# A helical minibinder against the ribonuclease VapC

A tryptophan sits on one of the helices of our target, the ribonuclease VapC from Aquibium. Its indole ring offers a binder both a broad nonpolar face and an NH that can donate a hydrogen bond.

Target sequence: MELVADTSAFVAIYRNEEAAGPCAQALARATRIFIPASCRVEAALLRRPGNDFFEWFRRFTSIPAYGSADLTEGVIDAATTAARFYGKGSGHPARLNFGDCLVYAVAKQRDLPLLFVGDDFVHTDITPALSLET

Starting binder, 93 residues: DEGIEKLYEEVIKIMTAAYLPVFLAEGELRQDREEGKDDEEELEAKEKFLDEFEEKLDDLRERFEEIKENGGDEEELEELLEDFKELRREFYQ

This is the structural model for those sequences.
Amino acid sequence: MELVADTSAFVAIYRNEEAAGPCAQALARATRIFIPASCRVEAALLRRPGNDFFEWFRRFTSIPAYGSADLTEGVIDAATTAARFYGKGSGHPARLNFGDCLVYAVAKQRDLPLLFVGDDFVHTDITPALSLET
Amino acid sequence: DEGIEKLYEEVIKIMTAAYLPVFLAEGELRQDREEGKDDEEELEAKEKFLDEFEEKLDDLRERFEEIKENGGDEEELEELLEDFKELRREFYQ
Repeated sequence: MELVADTSAFVAIYRNEEAAGPCAQALARATRIFIPASCRVEAALLRRPGNDFFEWFRRFTSIPAYGSADLTEGVIDAATTAARFYGKGSGHPARLNFGDCLVYAVAKQRDLPLLFVGDDFVHTDITPALSLET
Repeated sequence: DEGIEKLYEEVIKIMTAAYLPVFLAEGELRQDREEGKDDEEELEAKEKFLDEFEEKLDDLRERFEEIKENGGDEEELEELLEDFKELRREFYQ
């Protein structure tokens, strides 16, 4: 099984949140994990004095099962469509922010489930990777 | 060759599975420190164990990259696969 992983899954593991175990299990069962290129920038922006999340994230995602998913023209087109339909200001309850639209578009363009934690994508048509766990 | 491609996939899967418990344990350790739990000596011992364990995994990963650069030898990949499995078992001991 292949999947796309949102930054929130790695944050959950890093912080030992309730979803850490389920996220790790989904990652261990996957044959390939695609990281949207925008998530690598987001990980750098989450760095704060006293945490090493960005350095940890780079170690974690350096393992060969992990690959970068580029923000191609097709992804950008899908992201602009997602922004119009699901974005903040659209009236839709999904209320996707800038980064969410890009992550959504990567998953949709590849037709893959998305591994995420929290409510950001639950009102979209994305297949949650955690819903596939048995 | 499809046989060797399957071995590459198996090594990648076990490698991922072997690293994940280390990263999960790092998260637990980080939480324990933030909460002020436990004896500092115990926390430092756990950290040292995880660091040393990850170094062993990194050594096996380097062997994987060498095998790939040298054209991929099935016997070397099979041996590496077993080494990852054994190291993973050691973590839970």

All structures and binding outcomes here come from computational prediction, and none from laboratory measurement.

The tryptophan is target W56, with R59 and F60 nearby. The binder lays its first helix across these residues, reaching target P64 at one end and Y14 at the other, while its second helix meets target R59, S62 and P64. Each trial places several binder mutations on the baseline, meaning the best design so far.

## Trial 1: T16N, F23M, E28Q

Binder T16 grazes target L27, A28, I63, A65 and Y66. Binder F23 rests against target W56, R59 and F60, and binder E28 brushes target N16. It seems from the prediction that this variant binds more strongly, and it becomes the baseline.

Binder N16 hydrogen-bonds to the backbone of target L27, and binder Q28 to target N16. Binder M23 gives up target R59 but reaches F10 and I13. The amides may help by turning glancing contacts into hydrogen bonds, though no mutation is tested alone.

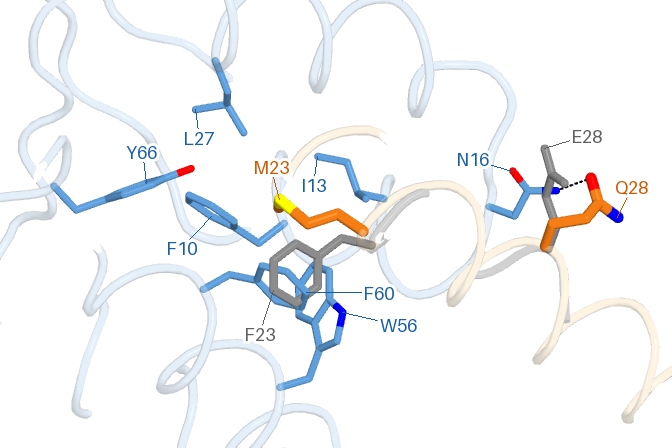
F23M and E28Q near target F10, I13, N16, W56 and F60, with old side chains gray, new ones orange and target residues blue. In every panel, a dashed line is a polar contact in that particular model; the discussion ignores those that don't recur across predictions.

## Trial 2: L20N, E26L, Q31N, R61E

Binder L20 lies against target A24 and A28. Binder E26 hydrogen-bonds to target W56 and forms a salt bridge with R59, while binder Q31 and R61 hydrogen-bond to target N16 and S62, respectively. These mutations yield a much looser predicted binder.

All those polar links disappear, although binder N20 finds the backbone of target A24. Leucine cannot accept a hydrogen bond from the indole, which is one likely cost among several.

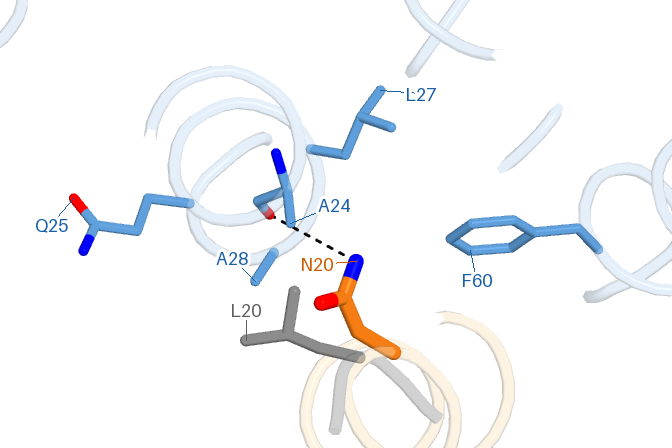
L20N beside target A24, L27, A28 and F60.

## Trial 3: E26L, R30I, E54D, R61M

Binder E26 holds target W56 and R59, and binder R30 bonds to the backbone of target Y14 and pairs with D52. Binder E54 pairs with target R59, and binder R61 bonds to target S62. The computed effect on target engagement is a large reduction.

Binder D54 keeps its salt bridge, but L26 loses contact, and I30 and M61 merely lean on target Y14 and I63. Nonpolar contact appears a poor substitute for these polar bonds.

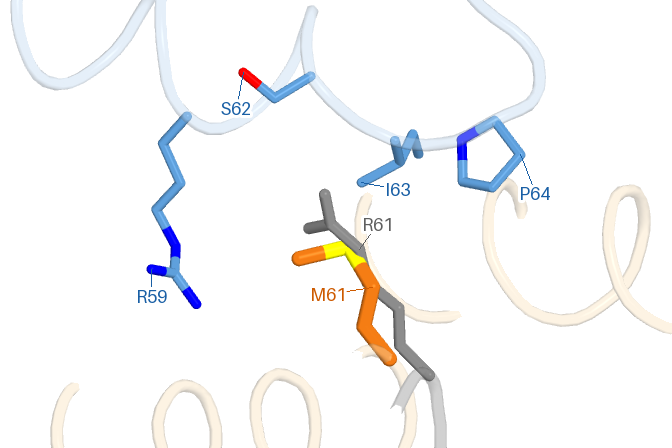
R61M beside target R59, S62, I63 and P64.

## Trial 4: M15E, R30H, F64S

Binder M15 and F64 both touch target P64, and binder R30 links target Y14 and D52. The predicted verdict is a large loss.

Binder E15 still meets the proline, but S64 does not. Binder H30 bonds to target Y14 yet lacks the D52 salt bridge, probably because histidine is short and mostly uncharged. The bond from binder E26 to target W56 also goes.

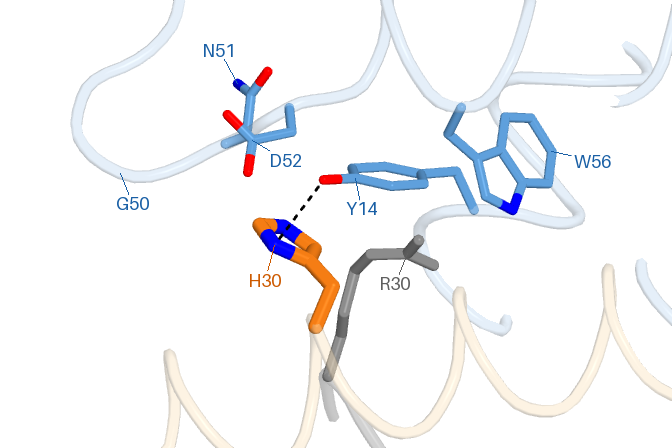
R30H near target Y14, D52 and W56.

## Trial 5: V22I, M23F, L24Y, E90S

Binder V22 touches target F60, binder M23 sits among target F10, I13, W56 and F60, and binder L24 covers target A20 and A24. Binder E90 makes no lasting contact. If these mutations were made, binding would be expected to improve, so they all enter the baseline.

Binder F23 regains its original contacts, and I22 just skims target R59. Binder Y24 extends over target G21 as well as both alanines. Such small residues leave room for a flat ring, which may contribute to the gain.

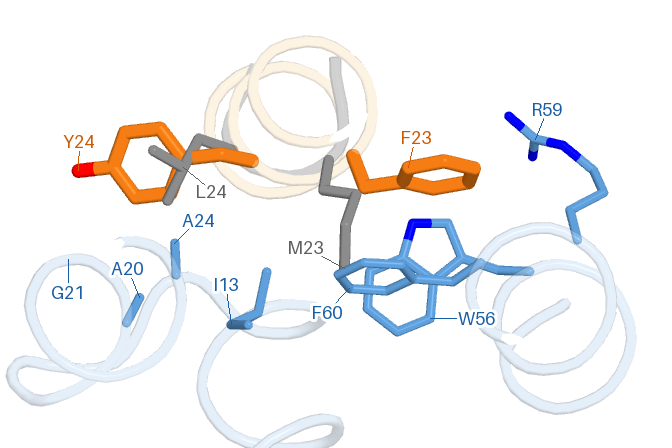
M23F and L24Y near target A20, G21, A24, W56, R59 and F60.

## Trial 6: I22V, Y24E, G27P

Binder I22 skims target R59, binder Y24 covers target A20, G21 and A24, and binder G27 lies lightly against target I13, Y14 and N16. The model suggests that this variant binds less strongly than the baseline.

Binder V22 loses contact, and E24 retains only target A24. Binder P27 presses on target Y14 and W56, while the hydrogen bonds from binder E26 and R30 vanish. Proline may crowd these neighbors or distort the helix.

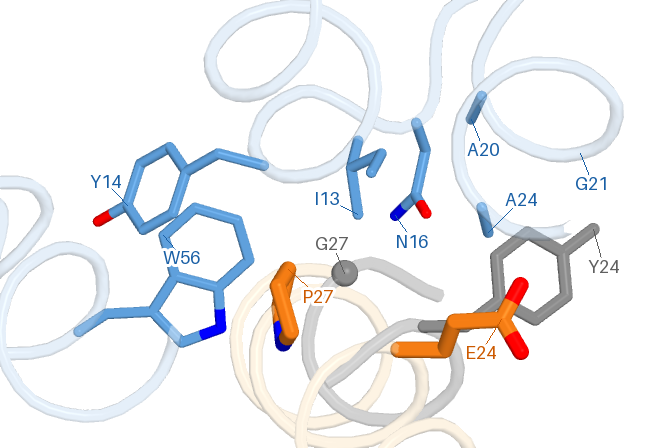
Y24E and G27P near target Y14, A20, G21, A24 and W56.

## Trial 7: M15E, L20F, I22V, Y24I

Binder M15 touches target P64, and binder L20 nestles among target A24, L27, A28 and F60. Binder I22 skims target R59, and binder Y24 covers the patch around target G21. Applied together, the mutations give a far looser binder in the model.

The variant cannot be placed reliably on the target, so its contacts offer no explanation. Phenylalanine may be too bulky at position 20, but that is conjecture.

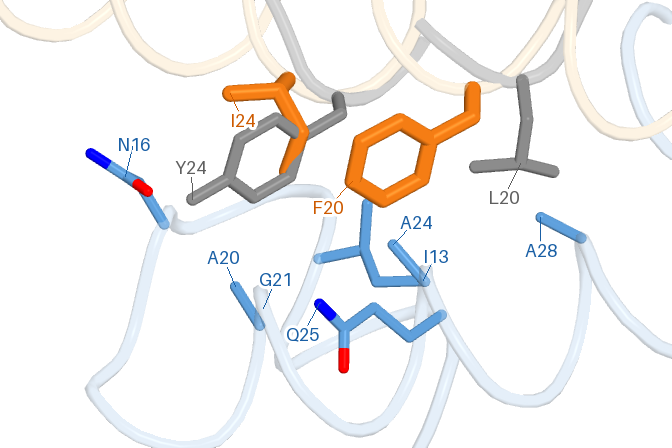
L20F and Y24I near target A20, G21, A24 and A28.

## Trial 8: M15V, G27S, R30L

Binder M15 meets target P64, binder G27 grazes target I13, Y14 and N16, and binder R30 holds target Y14 and D52. Predicted engagement falls far below the baseline.

Binder V15 keeps the proline contact, and L30 touches target Y14 without either of the arginine's polar bonds. Binder S27 contacts target Y14 and W56, and the bond from binder E26 to W56 disappears. Even a small side chain at position 27 may get in the way.

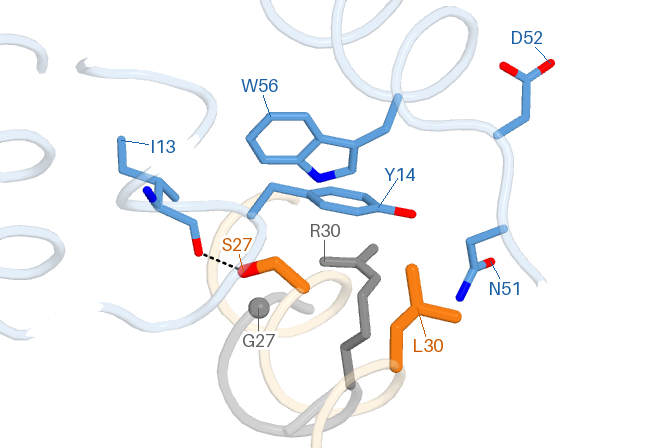
R30L and G27S near target I13, Y14, D52 and W56.

## Trial 9: I12V, E26G, F64N

Binder I12 rests on target P64 and A65, binder E26 bonds to target W56 and R59, and binder F64 now only brushes target P64. The computed verdict is a heavy loss.

Binder V12 preserves its contacts, whereas G26 and N64 make none that persist. E26G is the likeliest culprit, since it removes the indole's partner and puts a poor helix former in mid-helix.

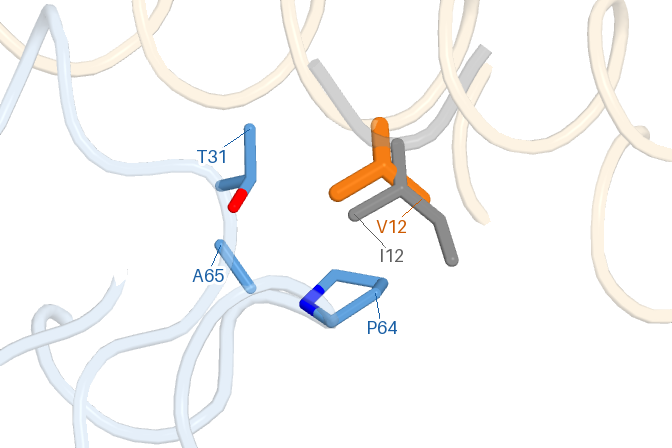
I12V beside target T31, P64 and A65.

## Trial 10: A17K, L20V, D38G

Binder A17 grazes target A28, and binder L20 contacts target A24, L27, A28 and F60. Binder D38 sits in a loop with no lasting target contact. With these mutations, binding would be predicted to improve, and all three are carried forward.

Binder V20 keeps its predecessor's partners except target L27, K17 only brushes target A28 and R29, and G38 makes no contact. Elsewhere, binder N16 gains a hydrogen bond to target Y66. The smaller valine may let the helix settle there, but its contribution is not isolated.

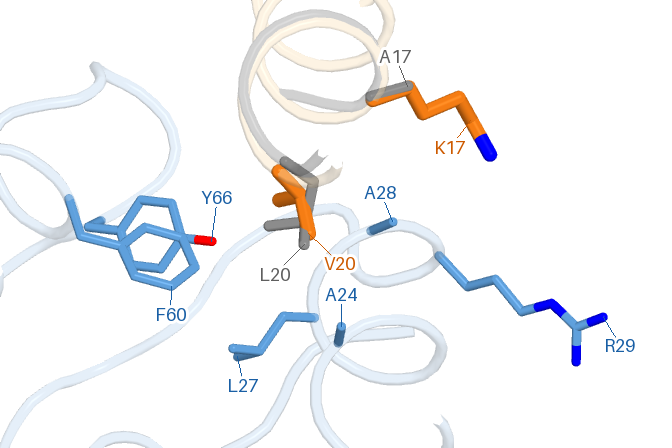
L20V and A17K near target A24, L27, A28, R29, F60 and Y66.

## Trial 11: I12V, G27F, E54K

Binder I12 touches target P64 and A65, binder G27 lies close to target I13, Y14 and N16, and binder E54 pairs with target R59. This variant seems, by prediction, to bind far less strongly.

No trustworthy bound arrangement emerges. On chemical grounds, a phenyl ring may not fit where glycine sat, and lysine would be repelled by target R59.

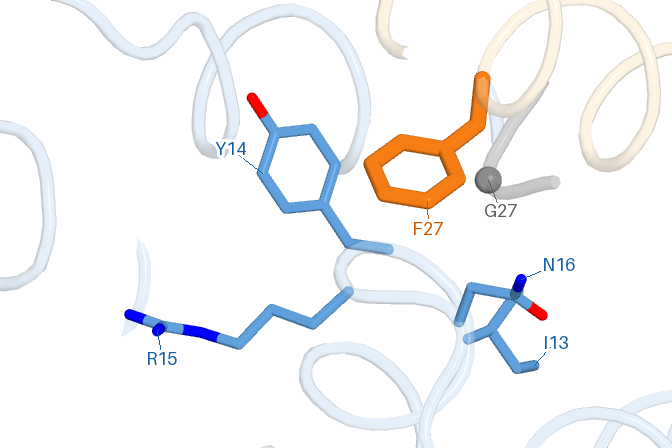
G27F near target I13, Y14, R15 and N16.

## Trial 12: V11I, E66R, I67Y

Binder V11, E66 and I67 have no persistent contact with the target. Replacing them yields a predicted binder about equivalent to the baseline, which stays as it is.

The new side chains also stay clear of the target, which probably explains why even a charge reversal matters so little.

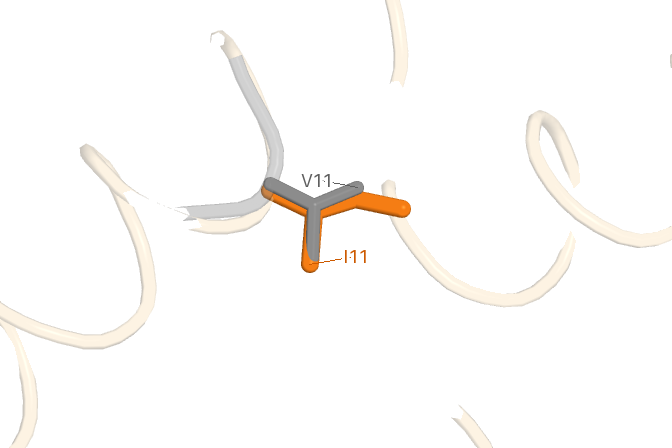
V11I, with no target residue near enough to be drawn.

## Trial 13: F23Y, E26D, G27N, E65L

Binder F23 lies on target W56, R59 and F60, and binder E26 bonds to W56 and R59. Binder G27 grazes target I13, Y14 and N16, and binder E65 brushes target P64. Modelled engagement is sharply reduced.

Binder Y23 and N27 bond to the backbones of target R59 and I13, respectively, while L65 loses contact. Binder D26 keeps the salt bridge, but neither it nor Y23 engages target W56. Aspartate may be too short to reach the indole, and N27 may crowd it.

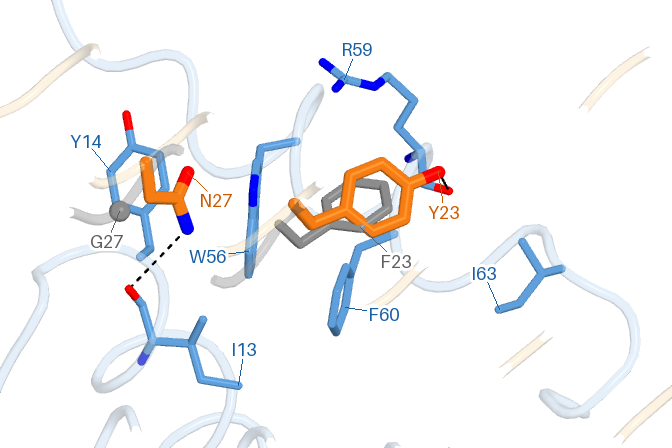
F23Y and G27N near target I13, Y14, W56, R59 and F60.

## Trial 14: F23M, E26Q, Q31R

Binder F23 and E26 both engage target W56 and R59, and binder Q31 hydrogen-bonds to target N16. The predicted verdict is neutral, and the baseline is retained.

Binder M23 contacts target F10, W56 and F60, and R31 bonds to the backbone of target N16. Binder Q26 gives up the salt bridge but keeps the hydrogen bond to target W56. Compared with aspartate, this suggests that reaching the indole matters more than carrying a charge.

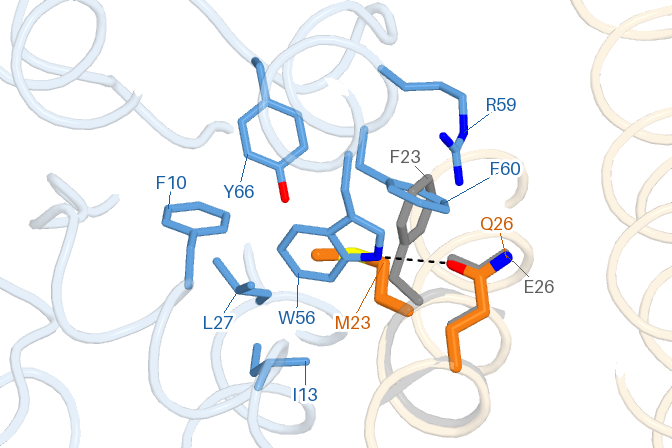
F23M and E26Q near target F10, W56, R59 and F60.

## Trial 15: Y19D, R30H, E54V

Binder Y19 rests against target I63, binder R30 holds target Y14 and D52, and binder E54 pairs with target R59. If these mutations were made, binding would be expected to suffer badly.

The model finds no dependable placement. Losing salt-bridge partners while putting a charge beside an isoleucine is a plausible cause, though no contacts confirm it.

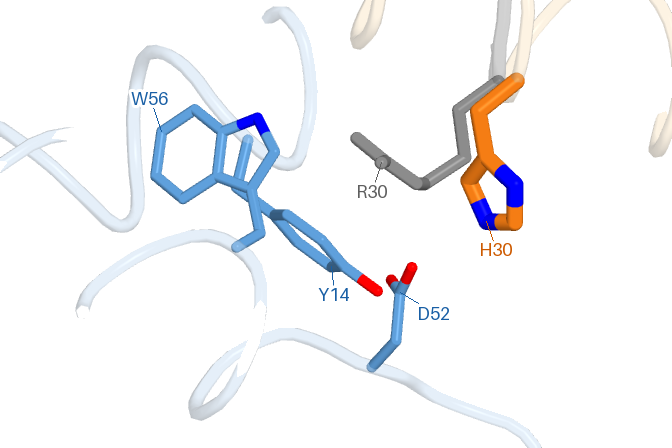
R30H near target Y14, D52 and W56, with the variant laid onto the earlier design's pose.

## Trial 16: I12V, F23M, E62A

Binder I12 meets target P64 and A65, binder F23 lies on target W56, R59 and F60, and binder E62 has no regular partner on the target. The variant is predicted to bind about as strongly as the baseline and is not adopted.

Binder V12 keeps both contacts, M23 reaches target F10, I13, W56 and F60, and A62 stays clear. I12V looks tolerable, so the losses in trials 9 and 11 probably arise from its companions.

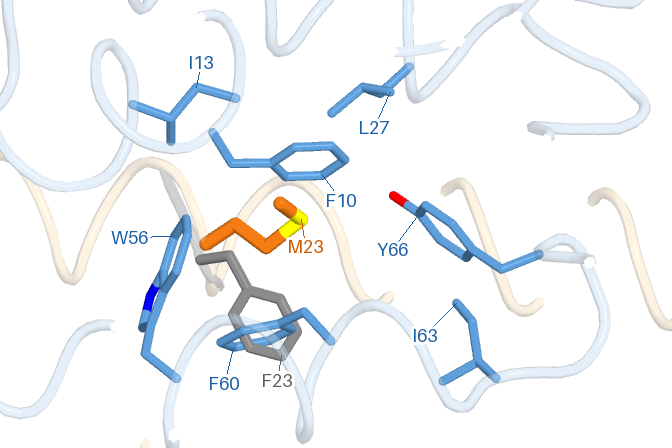
F23M among target F10, I13, W56 and F60.

## Trial 17: N16Q, F23W, Q28E

Binder N16 bonds to target Y66 and the L27 backbone, binder F23 covers target W56, R59 and F60, and binder Q28 brushes target N16. These mutations produce a looser predicted binder.

Binder Q16 keeps both bonds and touches more surface, W23 adds target I63, and E28 remains peripheral. However, binder R30 loses target D52, and binder R61 loses the backbone of target S62. The larger side chains may shift the binder at the expense of these links.

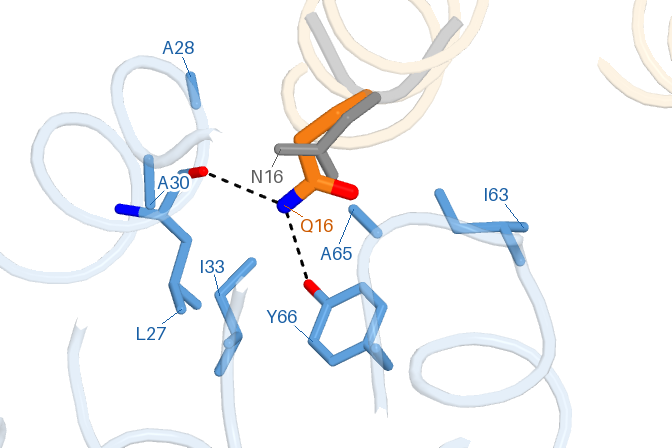
N16Q near target L27, A28, I63, A65 and Y66.

## Trial 18: K13Y, Q28R, Q31T

Binder K13 grazes target T31, while binder Q28 brushes target N16 and binder Q31 hydrogen-bonds to it. Computed engagement is comparable to the baseline, which stands.

Binder Y13 spreads over target R29, A30 and T31, and R28 leans on target N16. Binder T31 bonds to the backbone of target R15 instead of to N16. These edge positions seem to accept different contacts without a net benefit.

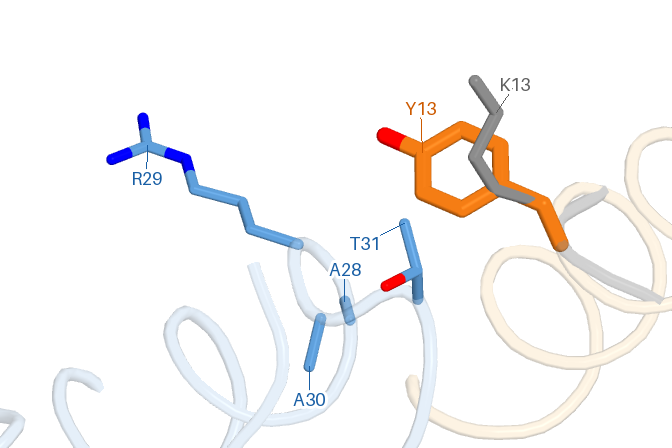
K13Y beside target A28, R29, A30 and T31.

## What this target wants from a binder

The best design is that of trial 10, with a confidently modelled interface and predicted binding far better than at the start. It carries T16N, A17K, L20V, V22I, L24Y, E28Q, D38G and E90S.

Final sequence: DEGIEKLYEEVIKIMNKAYVPIFYAEGQLRQDREEGKGDEEELEAKEKFLDEFEEKLDDLRERFEEIKENGGDEEELEELLEDFKELRRSFYQ

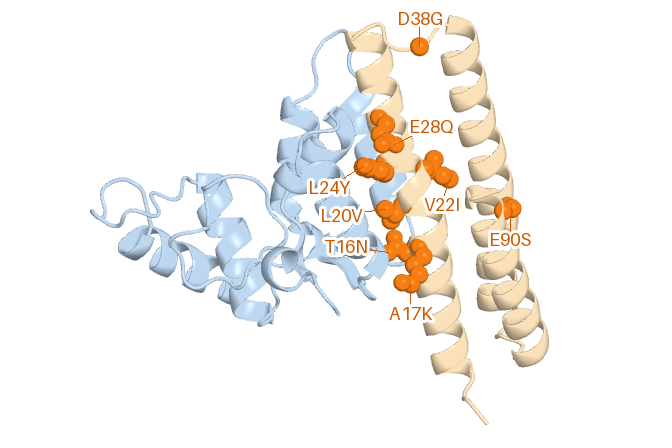
The whole final complex, with the target pale blue, the binder pale orange and side chains that differ from the start as orange spheres.

Because mutations come in groups, the preferences at single positions are inferences. Around target W56, the predictions favor phenylalanine or methionine at binder position 23 and a long hydrogen-bond acceptor, glutamate or glutamine, at 26. They also favor binder G27, which leaves room beside target Y14, and binder R30, which links Y14 and D52. Every variant replacing either fares worse.

Along the rest of the first helix, the predictions favor asparagine at 16 for target Y66 and the L27 backbone, a compact nonpolar residue at 20, and tyrosine at 24 over the patch around target G21. Binder I12, M15 and Y19 cover target I63 to A65, with valine tolerated at 12, and position 31 accepts several hydrogen-bonding side chains. On the second helix, binder E54 and R61 are best kept as partners for target R59 and S62.

The predictions argue against side chains at 27, nonpolar replacements for the polar anchors, and extra bulk that adds contact while existing bonds are lost.